# A nanobody against the N-terminal arginine patch of polynucleotide kinase

An arginine near the N-terminus of the polynucleotide kinase chain was the most distinctive residue of the site examined here. Beside it lay short strands and the basic end of a helix, which ran into a glycine-containing loop. The binder was a nanobody, and residues were numbered sequentially along each chain, not by an antibody scheme.

Target sequence: MRQWIAVDLDGTLAKYNGCVDELRIGEPVEPMVARVREWLKRGIEVRIFTARVAEGAWNIDATRRDVTRARREVEDWCERHIGVRLAVTNMKDYGMVELWDDRAVQVVPNTGLRADGGI

Starting nanobody: QVQLQESGGGTVQPGGSLKLSCSAAPELIRRINAMGWFRQAPGQEREFVAGIFWDSGTAYYADSVKGRFTISRDNAMNAVYLQMNSVKAEDTAVYYCAARDVSNLGSFEGPYDYWGQGTQVTVSS

Backbone model:
């Protein structure tokens, strides 16, 4: 099975202050960028997992053009800061083996319990 | 039974362009996560040129070819391509299509698991 790691953009790979104003992507979070570079060097496929490319992400009048622009800007950002134009998606598939996201809660499989011991 | 078949090699003038193609057997496609091109000049070790992840289309290039070569793939045709532009004498080599098994834990630029027979590219004026 073809496997890949999902990496969220805002708040994980790029700095984020709670506002996605004017389509701007923040400065790189250097430890996370370095981690992605190392994975790529080792032949691990990485994809950016972001709501920025979801239909309707911007407003009710959003068009295919707005999503296309957002995708291009994320790809360009990756080329500038990582050196590779990474694929961008807002969808899981069965090949997604890890998710790196500042808003994720890890669960212990088949238990409903948080891996960090919380409720 | 041929798993990988290259075509498109030949002679090209410096500064010119050439496009290489490689078709993969359907059963091989199910076992791999990437395809790519390696090359070997006489008296030298085989070296990575470019690779592409099959599902995402994410592409990597050796520093020596960045900006000049473009790798692409066609999922429907089970094919990978190498567009070679602005070729130099140093690009003269046998070019090998190769495919990376999903179980390969080595570097993306390291040896792949399945290999074509190679196609000669000669850059001469």
């Amino acid at each position: 099975m073809r496997q890949w790691i999902a990496v969220d953009l805002d708040g994980t790979l790029a700095k984020y202050n709670g506002c996605v104003d004017e389509l701007r992507i923040g400065e790189p979070v250097e430890p996370m960028v370095a981690r992605v570079r190392e994975w790529l060097k080792r032949g691990i496929e990485v994809r950016i997992f972001t709501a920025r490319v979801a239909e309707g992400a911007w407003n009710i009048d959003a068009t295919r053009r707005d999503v296309t622009r957002a995708r291009r800007e994320v790809e360009d950002w990756c080329e500038r800061h990582i050196g590779v134009r990474l694929a961008v998606t807002n969808m899981k598939d069965y090949g997604m083996v890890e998710l790196w996201d500042d808003r994720a809660v890890q669960v212990v499989p088949n238990t409903g319990l948080r891996a960090d011991g919380g409720i | 039974q041929v798993q990988l078949q290259e075509s498109g090699g030949g002679t090209v003038q410096p500064g010119g362009s050439l496009k290489l193609s490689c078709s993969a057997a359907p059963e091989l496609i199910r076992r791999i996560n990437a395809m790519g091109w390696f090359r070997q000049a006489p008296g030298q070790e085989r070296e990575f040129v470019a690779g592409i992840f099959w599902d995402s289309g994410t592409a990597y290039y050796a520093d020596s070819v960045k900006g000049r070569f473009t790798i692409s793939r066609d999922n429907a045709m089970n094919a990978v391509y190498l567009q070679m532009n602005s070729v130099k004498a140093e690009d003269t080599a046998v070019y090998y299509c190769a495919a990376r098994d999903v179980s390969n834990l080595g570097s993306f630029e390291g040896p792949y698991d399945y290999w074509g027979q190679g196609t000669q590219v000669t850059v001469s004026s």

All structures and effects on binding were computed, and none was measured.

In the starting model, the backbones of I29 and I32 in CDR1 formed hydrogen bonds to target R2, while binder N33, W54 and D55 lay against it. CDR2 also reached target E45 and V84, and CDR3 met target K41 and G43. Every mutation was made in the nanobody, each time on the best design so far.

## CDR1, CDR2 and the surroundings of target R2

The first variant was N33->T + Y60->E. N33 had rested against target R2, and Y60 against target V84. The predicted call was far worse, and no reliable binding pose emerged. Replacing an aromatic ring with a charge beside a valine may have been costly, but the mutations could not be judged separately.

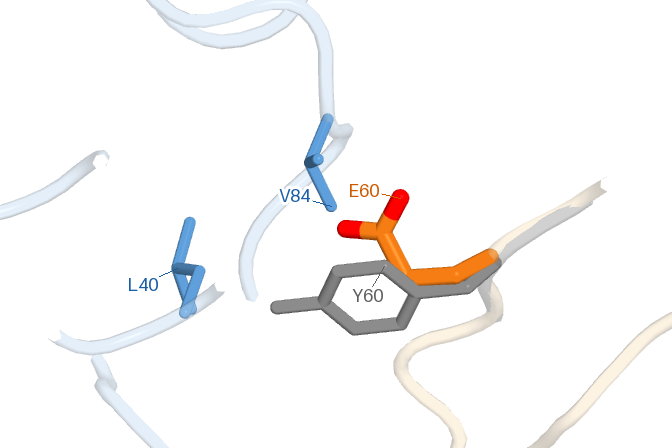
Y60->E overlaid on the earlier pose near target L40 and V84, with the old side chain in gray, the new one in orange and target residues in blue. Here and below, any dashes link polar atoms that lie close in one sampled model; some don't hold up in repeat predictions, and the text doesn't count them.

N33->L + S107->D altered the same neighbour of target R2, along with a serine hydrogen-bonded to the backbone of target K41. Versus the starting design, this variant was probably a far weaker binder. It could not be placed with confidence, and the loss of either small, neutral polar group might have been responsible.

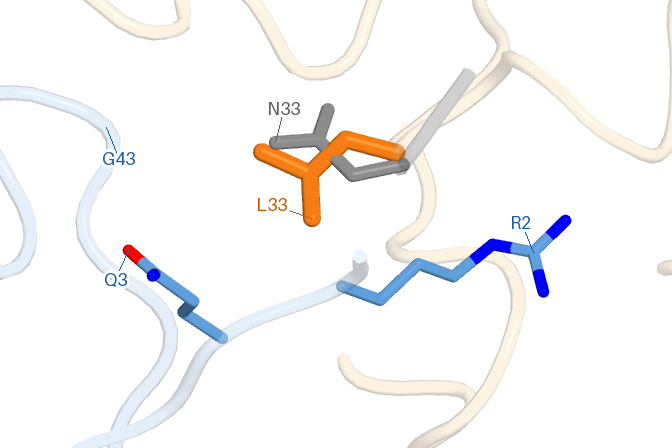
N33->L overlaid on the earlier pose, with target R2, Q3 and G43.

T58->R replaced a threonine that only grazed target residues V84 to A87. Owing to this mutation, the modelled complex weakened greatly and lost its defined pose. A long cation was presumably hard to accommodate near target R85.

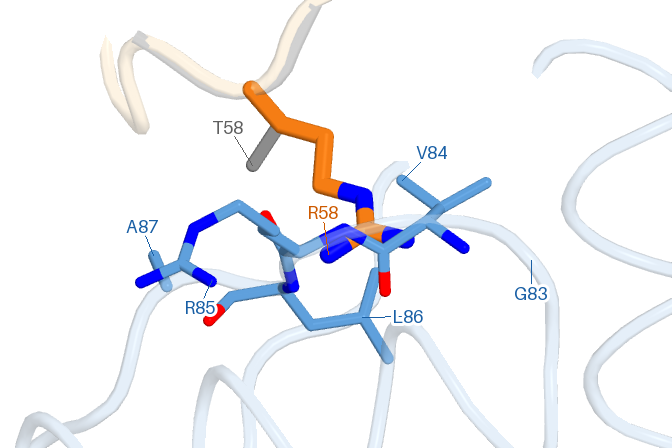
T58->R overlaid on the earlier pose, beside target G83 to A87.

S56->T added a methyl group to a serine hydrogen-bonded to target E45. The computed call was worse, with the nanobody's placement uncertain. Since the hydroxyl remained, the branch may have fitted poorly in this arrangement of the loop.

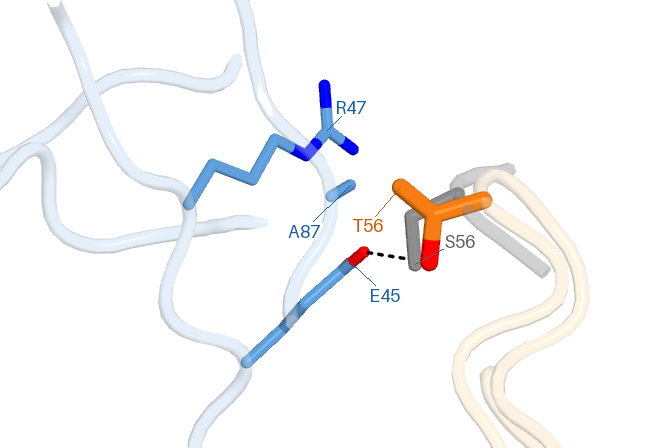
S56->T with target E45, R47 and A87.

In D55->Y + R100->N, the aspartate had formed a salt bridge with target R2, and the arginine had lain on target G43 and bonded to its backbone. Against the starting design, the variant was predicted to bind far more weakly. No dependable pose remained, plausibly because polar anchors in both CDR2 and CDR3 had been altered.

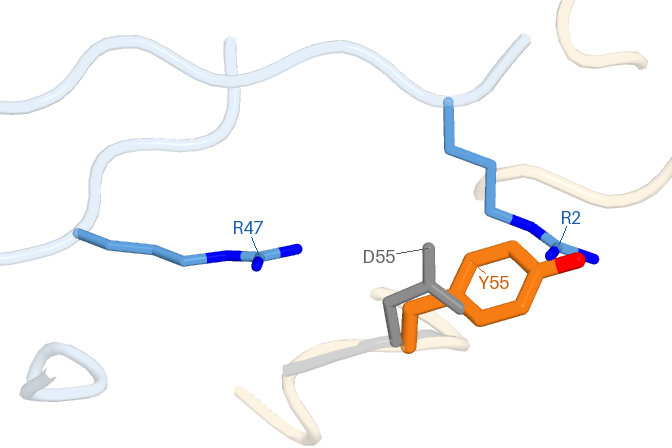
D55->Y overlaid on the earlier pose, with target R2 and R47.

D55->H changed only the salt-bridge partner of target R2. This was enough to weaken the predicted complex severely and leave its geometry unresolved. Histidine is bulkier and mostly neutral, so the result suggested that a small acid suited this spot.

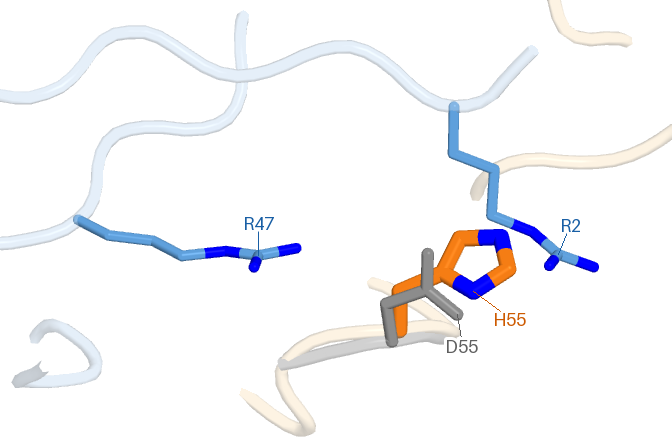
D55->H overlaid on the earlier pose, with target R2 and R47.

N33->D turned the amide lying against target R2 into an acid of similar shape. The predicted call was far worse, and no convincing pose was found. An acid beside an arginine might seem attractive, but aspartate cannot donate the amide's hydrogen bonds and is costlier to strip of water, either of which could have outweighed the attraction.

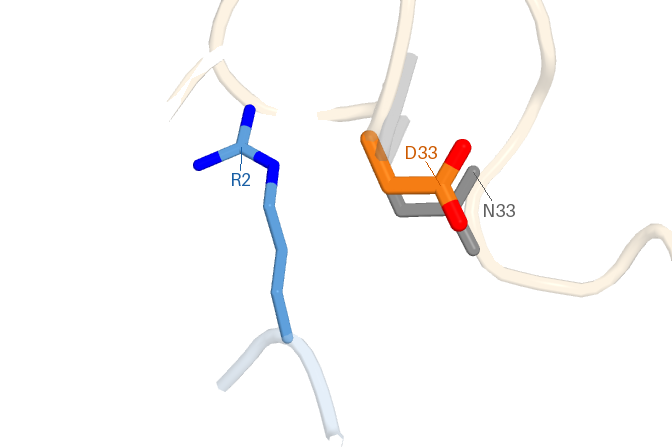
N33->D beside target R2.

S56->N exchanged the hydroxyl bonded to target E45 for an amide. Relative to the starting design, still the best so far, this variant was probably much the weaker binder. Its pose was indeterminate, and the larger side chain perhaps could not reproduce the serine's bonding geometry.

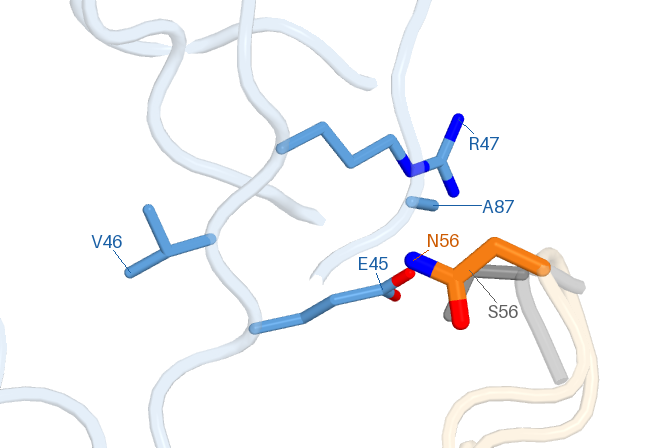
S56->N overlaid on the earlier pose, with target E45, V46, R47 and A87.

## CDR3, CDR2 and the target loop around I44

L105->F + F108->T changed a leucine that scarcely reached target R42 and a phenylalanine that lay on target G43. Owing to the pair, the predicted complex strengthened, and both mutations were carried forward. The nanobody shifted, bringing F105 against target Q3, W4, I44 and V97, and T108 against I44. Binder A34, F48 and F53 gained contacts with target G43, K41 and L40, respectively, while the original hydrogen bonds of S56, R100 and S107 disappeared. Broader packing seemed to outweigh these losses, although neither mutation could be credited alone.

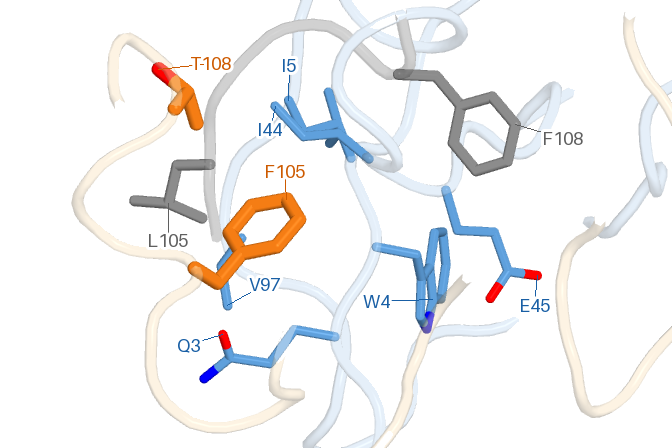
L105->F + F108->T, with the old binder overlaid on the new pose, near target Q3, W4, I44 and V97.

S56->T was then made on this design, where the serine had no persistent target contact. The predicted call was better, and the mutation was retained. T56 both packed against target E45 and hydrogen-bonded to it. Binder N33 gained a bond to the backbone of target Q3, and D55 switched its salt bridge from target R2 to R47, coming close to the like-charged E45. The same mutation had been unfavorable earlier, so the shifted pose had probably made room for the methyl group.

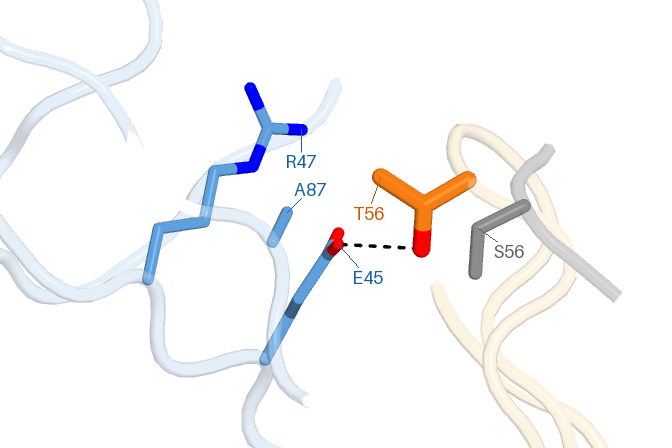
S56->T near target E45, R47 and A87.

R100->K + T108->I altered residues that both touched target I44. R100 had also lain on target G43 and bonded to the backbone of R42, while T108 had bonded to R42 through its own backbone. Versus the best design so far, the variant was probably a far weaker binder, and it had no reliable pose. Lysine kept the charge, which pointed to the loss of arginine's flat, hydrogen-bonding head, the bulk of isoleucine, or both.

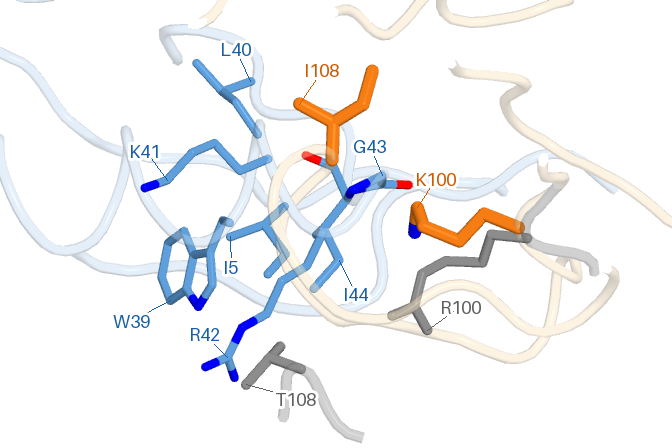
R100->K + T108->I overlaid on the earlier pose, with target I5 and W39 to I44.

F105->L + G110->D replaced the ring lying against target Q3, W4, I5, I44 and V97, and a glycine that brushed target R42. With these mutations, the modelled complex stayed about as stable as before, and they were not adopted. L105 only skimmed target Q3 and I44, and D110 found no lasting partner. Binder T108 left I44, while P111 settled against target R42. Either the ring at 105 was dispensable here or other changes compensated for its loss.

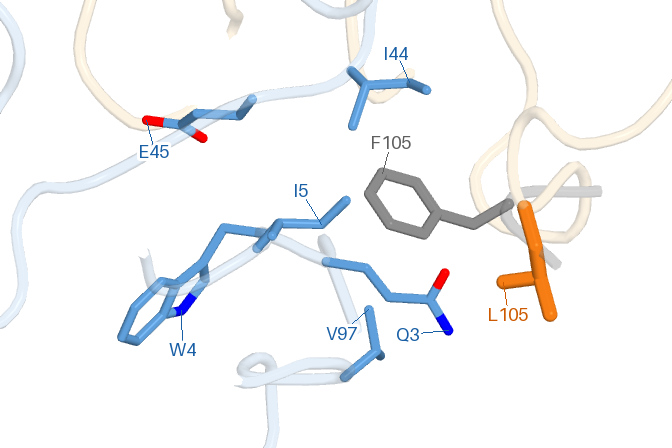
F105->L with target Q3, W4, I5, I44 and V97.

## The basic end of the target helix

In I29->A + Y60->D, the isoleucine had made only glancing contact with target R2, whereas the tyrosine had covered target R37, L40, K41 and V84. The computed call was far worse, with no trustworthy placement. As with the earlier glutamate, an acid at 60 probably could not replace a ring lying on nonpolar atoms, despite the positive charges nearby. Both acids, however, had come with a second mutation.

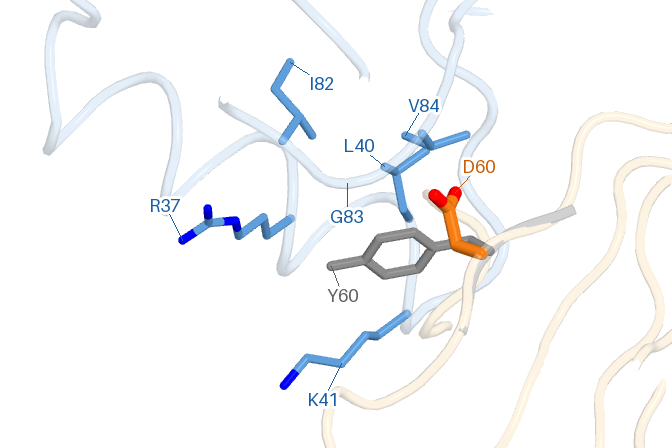
Y60->D overlaid on the earlier pose, with target R37, L40, K41 and V84.

Y60->F + E109->G removed the hydroxyl from that same ring and the side chain from a glutamate that had held target R42 by a salt bridge and a backbone hydrogen bond. Versus the best design so far, this variant was probably the stronger binder, and it became the new reference. F60 kept the tyrosine's contacts, and G109 kept the backbone bond. Binder V102 gained a backbone bond to target Q3, S107 met target W39, and D55 moved clear of target E45. In exchange, F105 left target I5, T108 left target I44, and R100 approached the like-charged target R42. The hydroxyl and salt bridge thus appeared unnecessary. Glycine may have let CDR3 settle differently, but its contribution was not isolated.

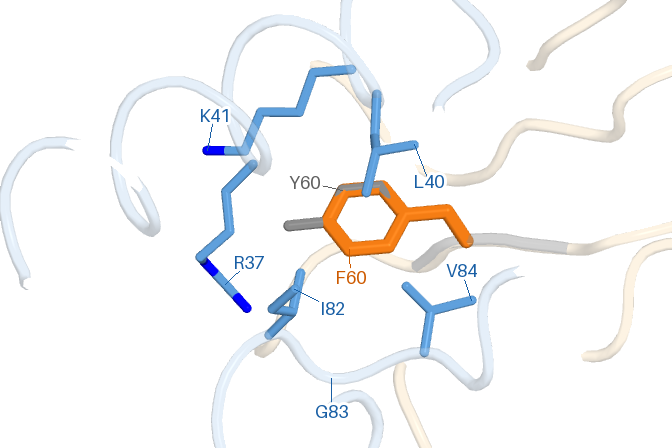
Y60->F with target R37, L40, K41 and V84.

G106->A + Y112->R changed a glycine in light contact with target I5, I44, V97 and E98, and a tyrosine that lay on target R42 and G43 while bonding to the backbones of K41 and G43. Owing to these mutations, the predicted complex weakened sharply and had no well-defined pose. An arginine facing the basic helix end was a likely cause, although the alanine could also have crowded the loop.

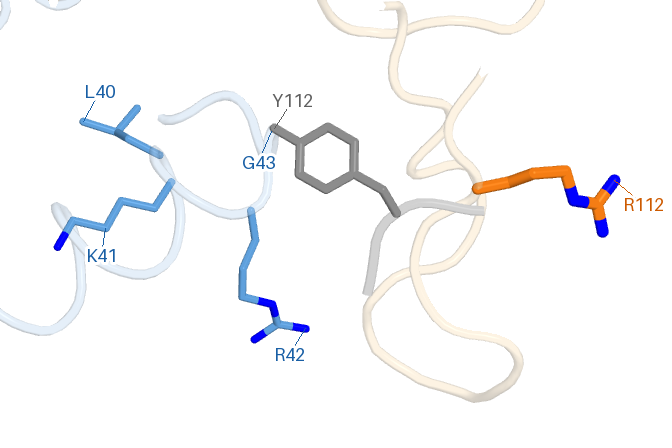
Y112->R with target L40, K41, R42 and G43.

## The target N-terminus and the edge of CDR2

D55->Y was next made alone, at an aspartate that in the best design so far again lay against target R2 in a salt bridge. The predicted call was worse. Y55 still touched R2, but binder I29 and I32 lost their backbone bonds to it, and N33 its packing. Together with the earlier substitutions at 55, this suggested that the acid helped hold the arginine where CDR1 could reach it.

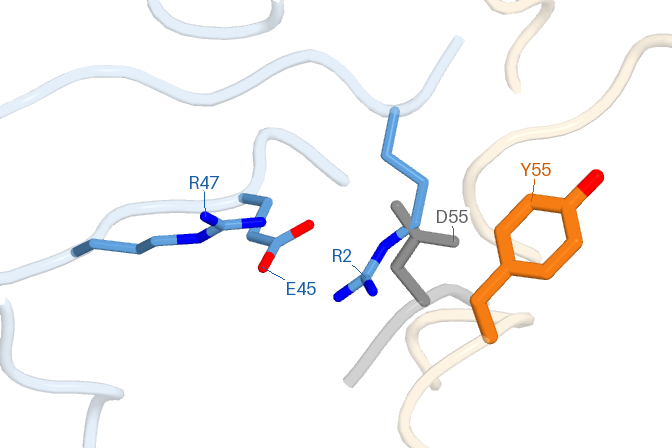
D55->Y with target R2, E45 and R47.

In N33->K + F105->P, the asparagine had touched target R2 and bonded to the backbone of Q3, and the phenylalanine had rested on target Q3 and V97. Compared with the best design so far, the variant was probably the weaker binder. K33 preserved the bond to Q3, but P105 made no stable contact, and R2 lost its bonds to binder I29 and I32 and its packing with W54. Lysine may have repelled the arginine, and proline may have distorted CDR3.

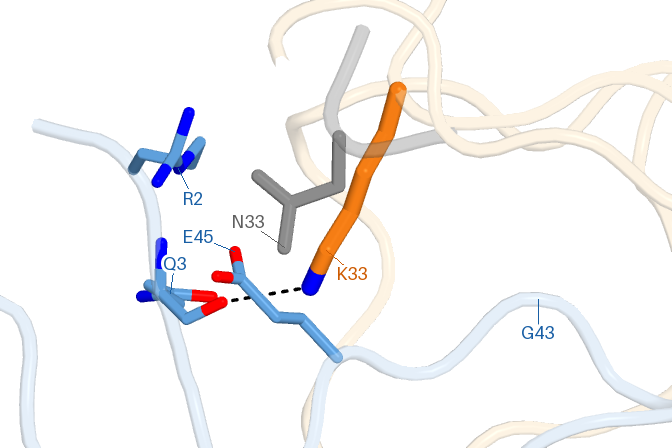
N33->K with target R2, Q3, G43 and E45.

I32->D + T58->Q replaced an isoleucine whose backbone bonded to target R2 and a threonine at the fringe of target V84 and R85. As a result, the modelled complex weakened greatly. Q58 gained a hydrogen bond to the backbone of R85, but D32 hardly reached R2, and binder T56 lost its bond to target E45. These losses apparently outweighed both the new bond and the separation of binder R100 from target R42.

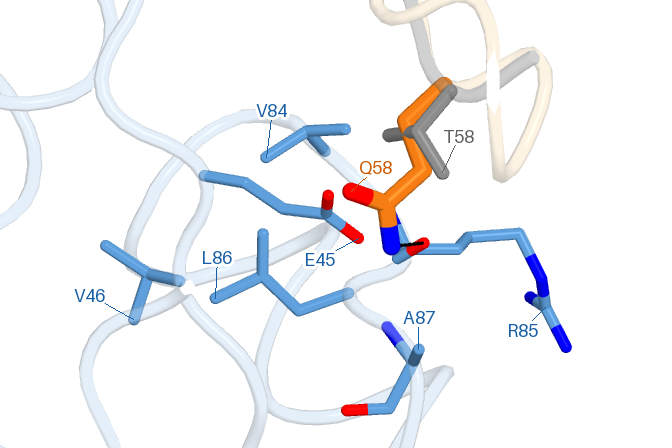
T58->Q with target E45, V46 and V84 to A87.

## The interface as a whole

The best design overall carried S56->T + Y60->F + L105->F + F108->T + E109->G. It was predicted to bind far better than the starting nanobody, and its interface was modelled with confidence.

Final nanobody: QVQLQESGGGTVQPGGSLKLSCSAAPELIRRINAMGWFRQAPGQEREFVAGIFWDTGTAFYADSVKGRFTISRDNAMNAVYLQMNSVKAEDTAVYYCAARDVSNFGSTGGPYDYWGQGTQVTVSS

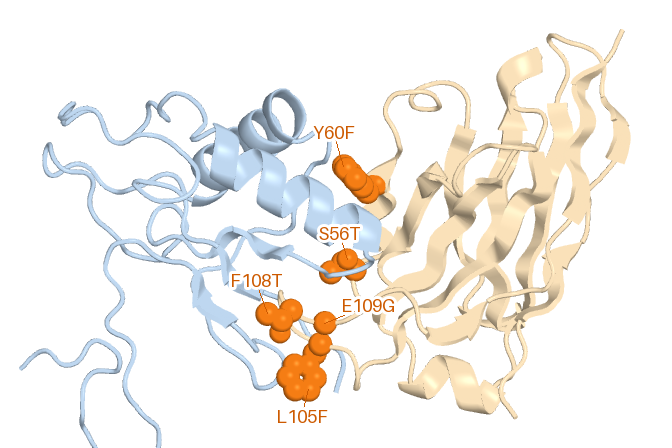
The whole final complex, with the target in pale blue, the binder in pale orange and side chains that differ from the start as orange spheres.

The predictions favored a binder that enclosed target R2 with the backbones of residues 29 and 32, a neutral amide at 33, tryptophan at 54 and a small acid at 55. Target E45 was best met by a small hydroxyl side chain at 56, with threonine preferred only after the pose had shifted. Aromatic rings at binder positions 53 and 60 covered the surface around target L40, and phenylalanine sufficed at 60. At the margin, framework D63 and K66 paired with target R37 and E79, though neither was varied.

In CDR3, the favored designs kept R100 and Y112 bonded to the backbone at the end of the target helix, with small residues at 106, 108 and 109. Position 105 accepted phenylalanine or leucine. All of these CDR3 preferences rested on paired mutations.

The predictions argued against removing the acid at 55, or introducing aspartate at 33, asparagine at 56 or arginine at 58. Less directly, they disfavored acids at 32 and 60, lysine at 33 or 100, proline at 105 and arginine at 112. Although the site was rich in basic residues, no variant with an added acid improved predicted binding, which appeared to depend more on close packing and backbone hydrogen bonds.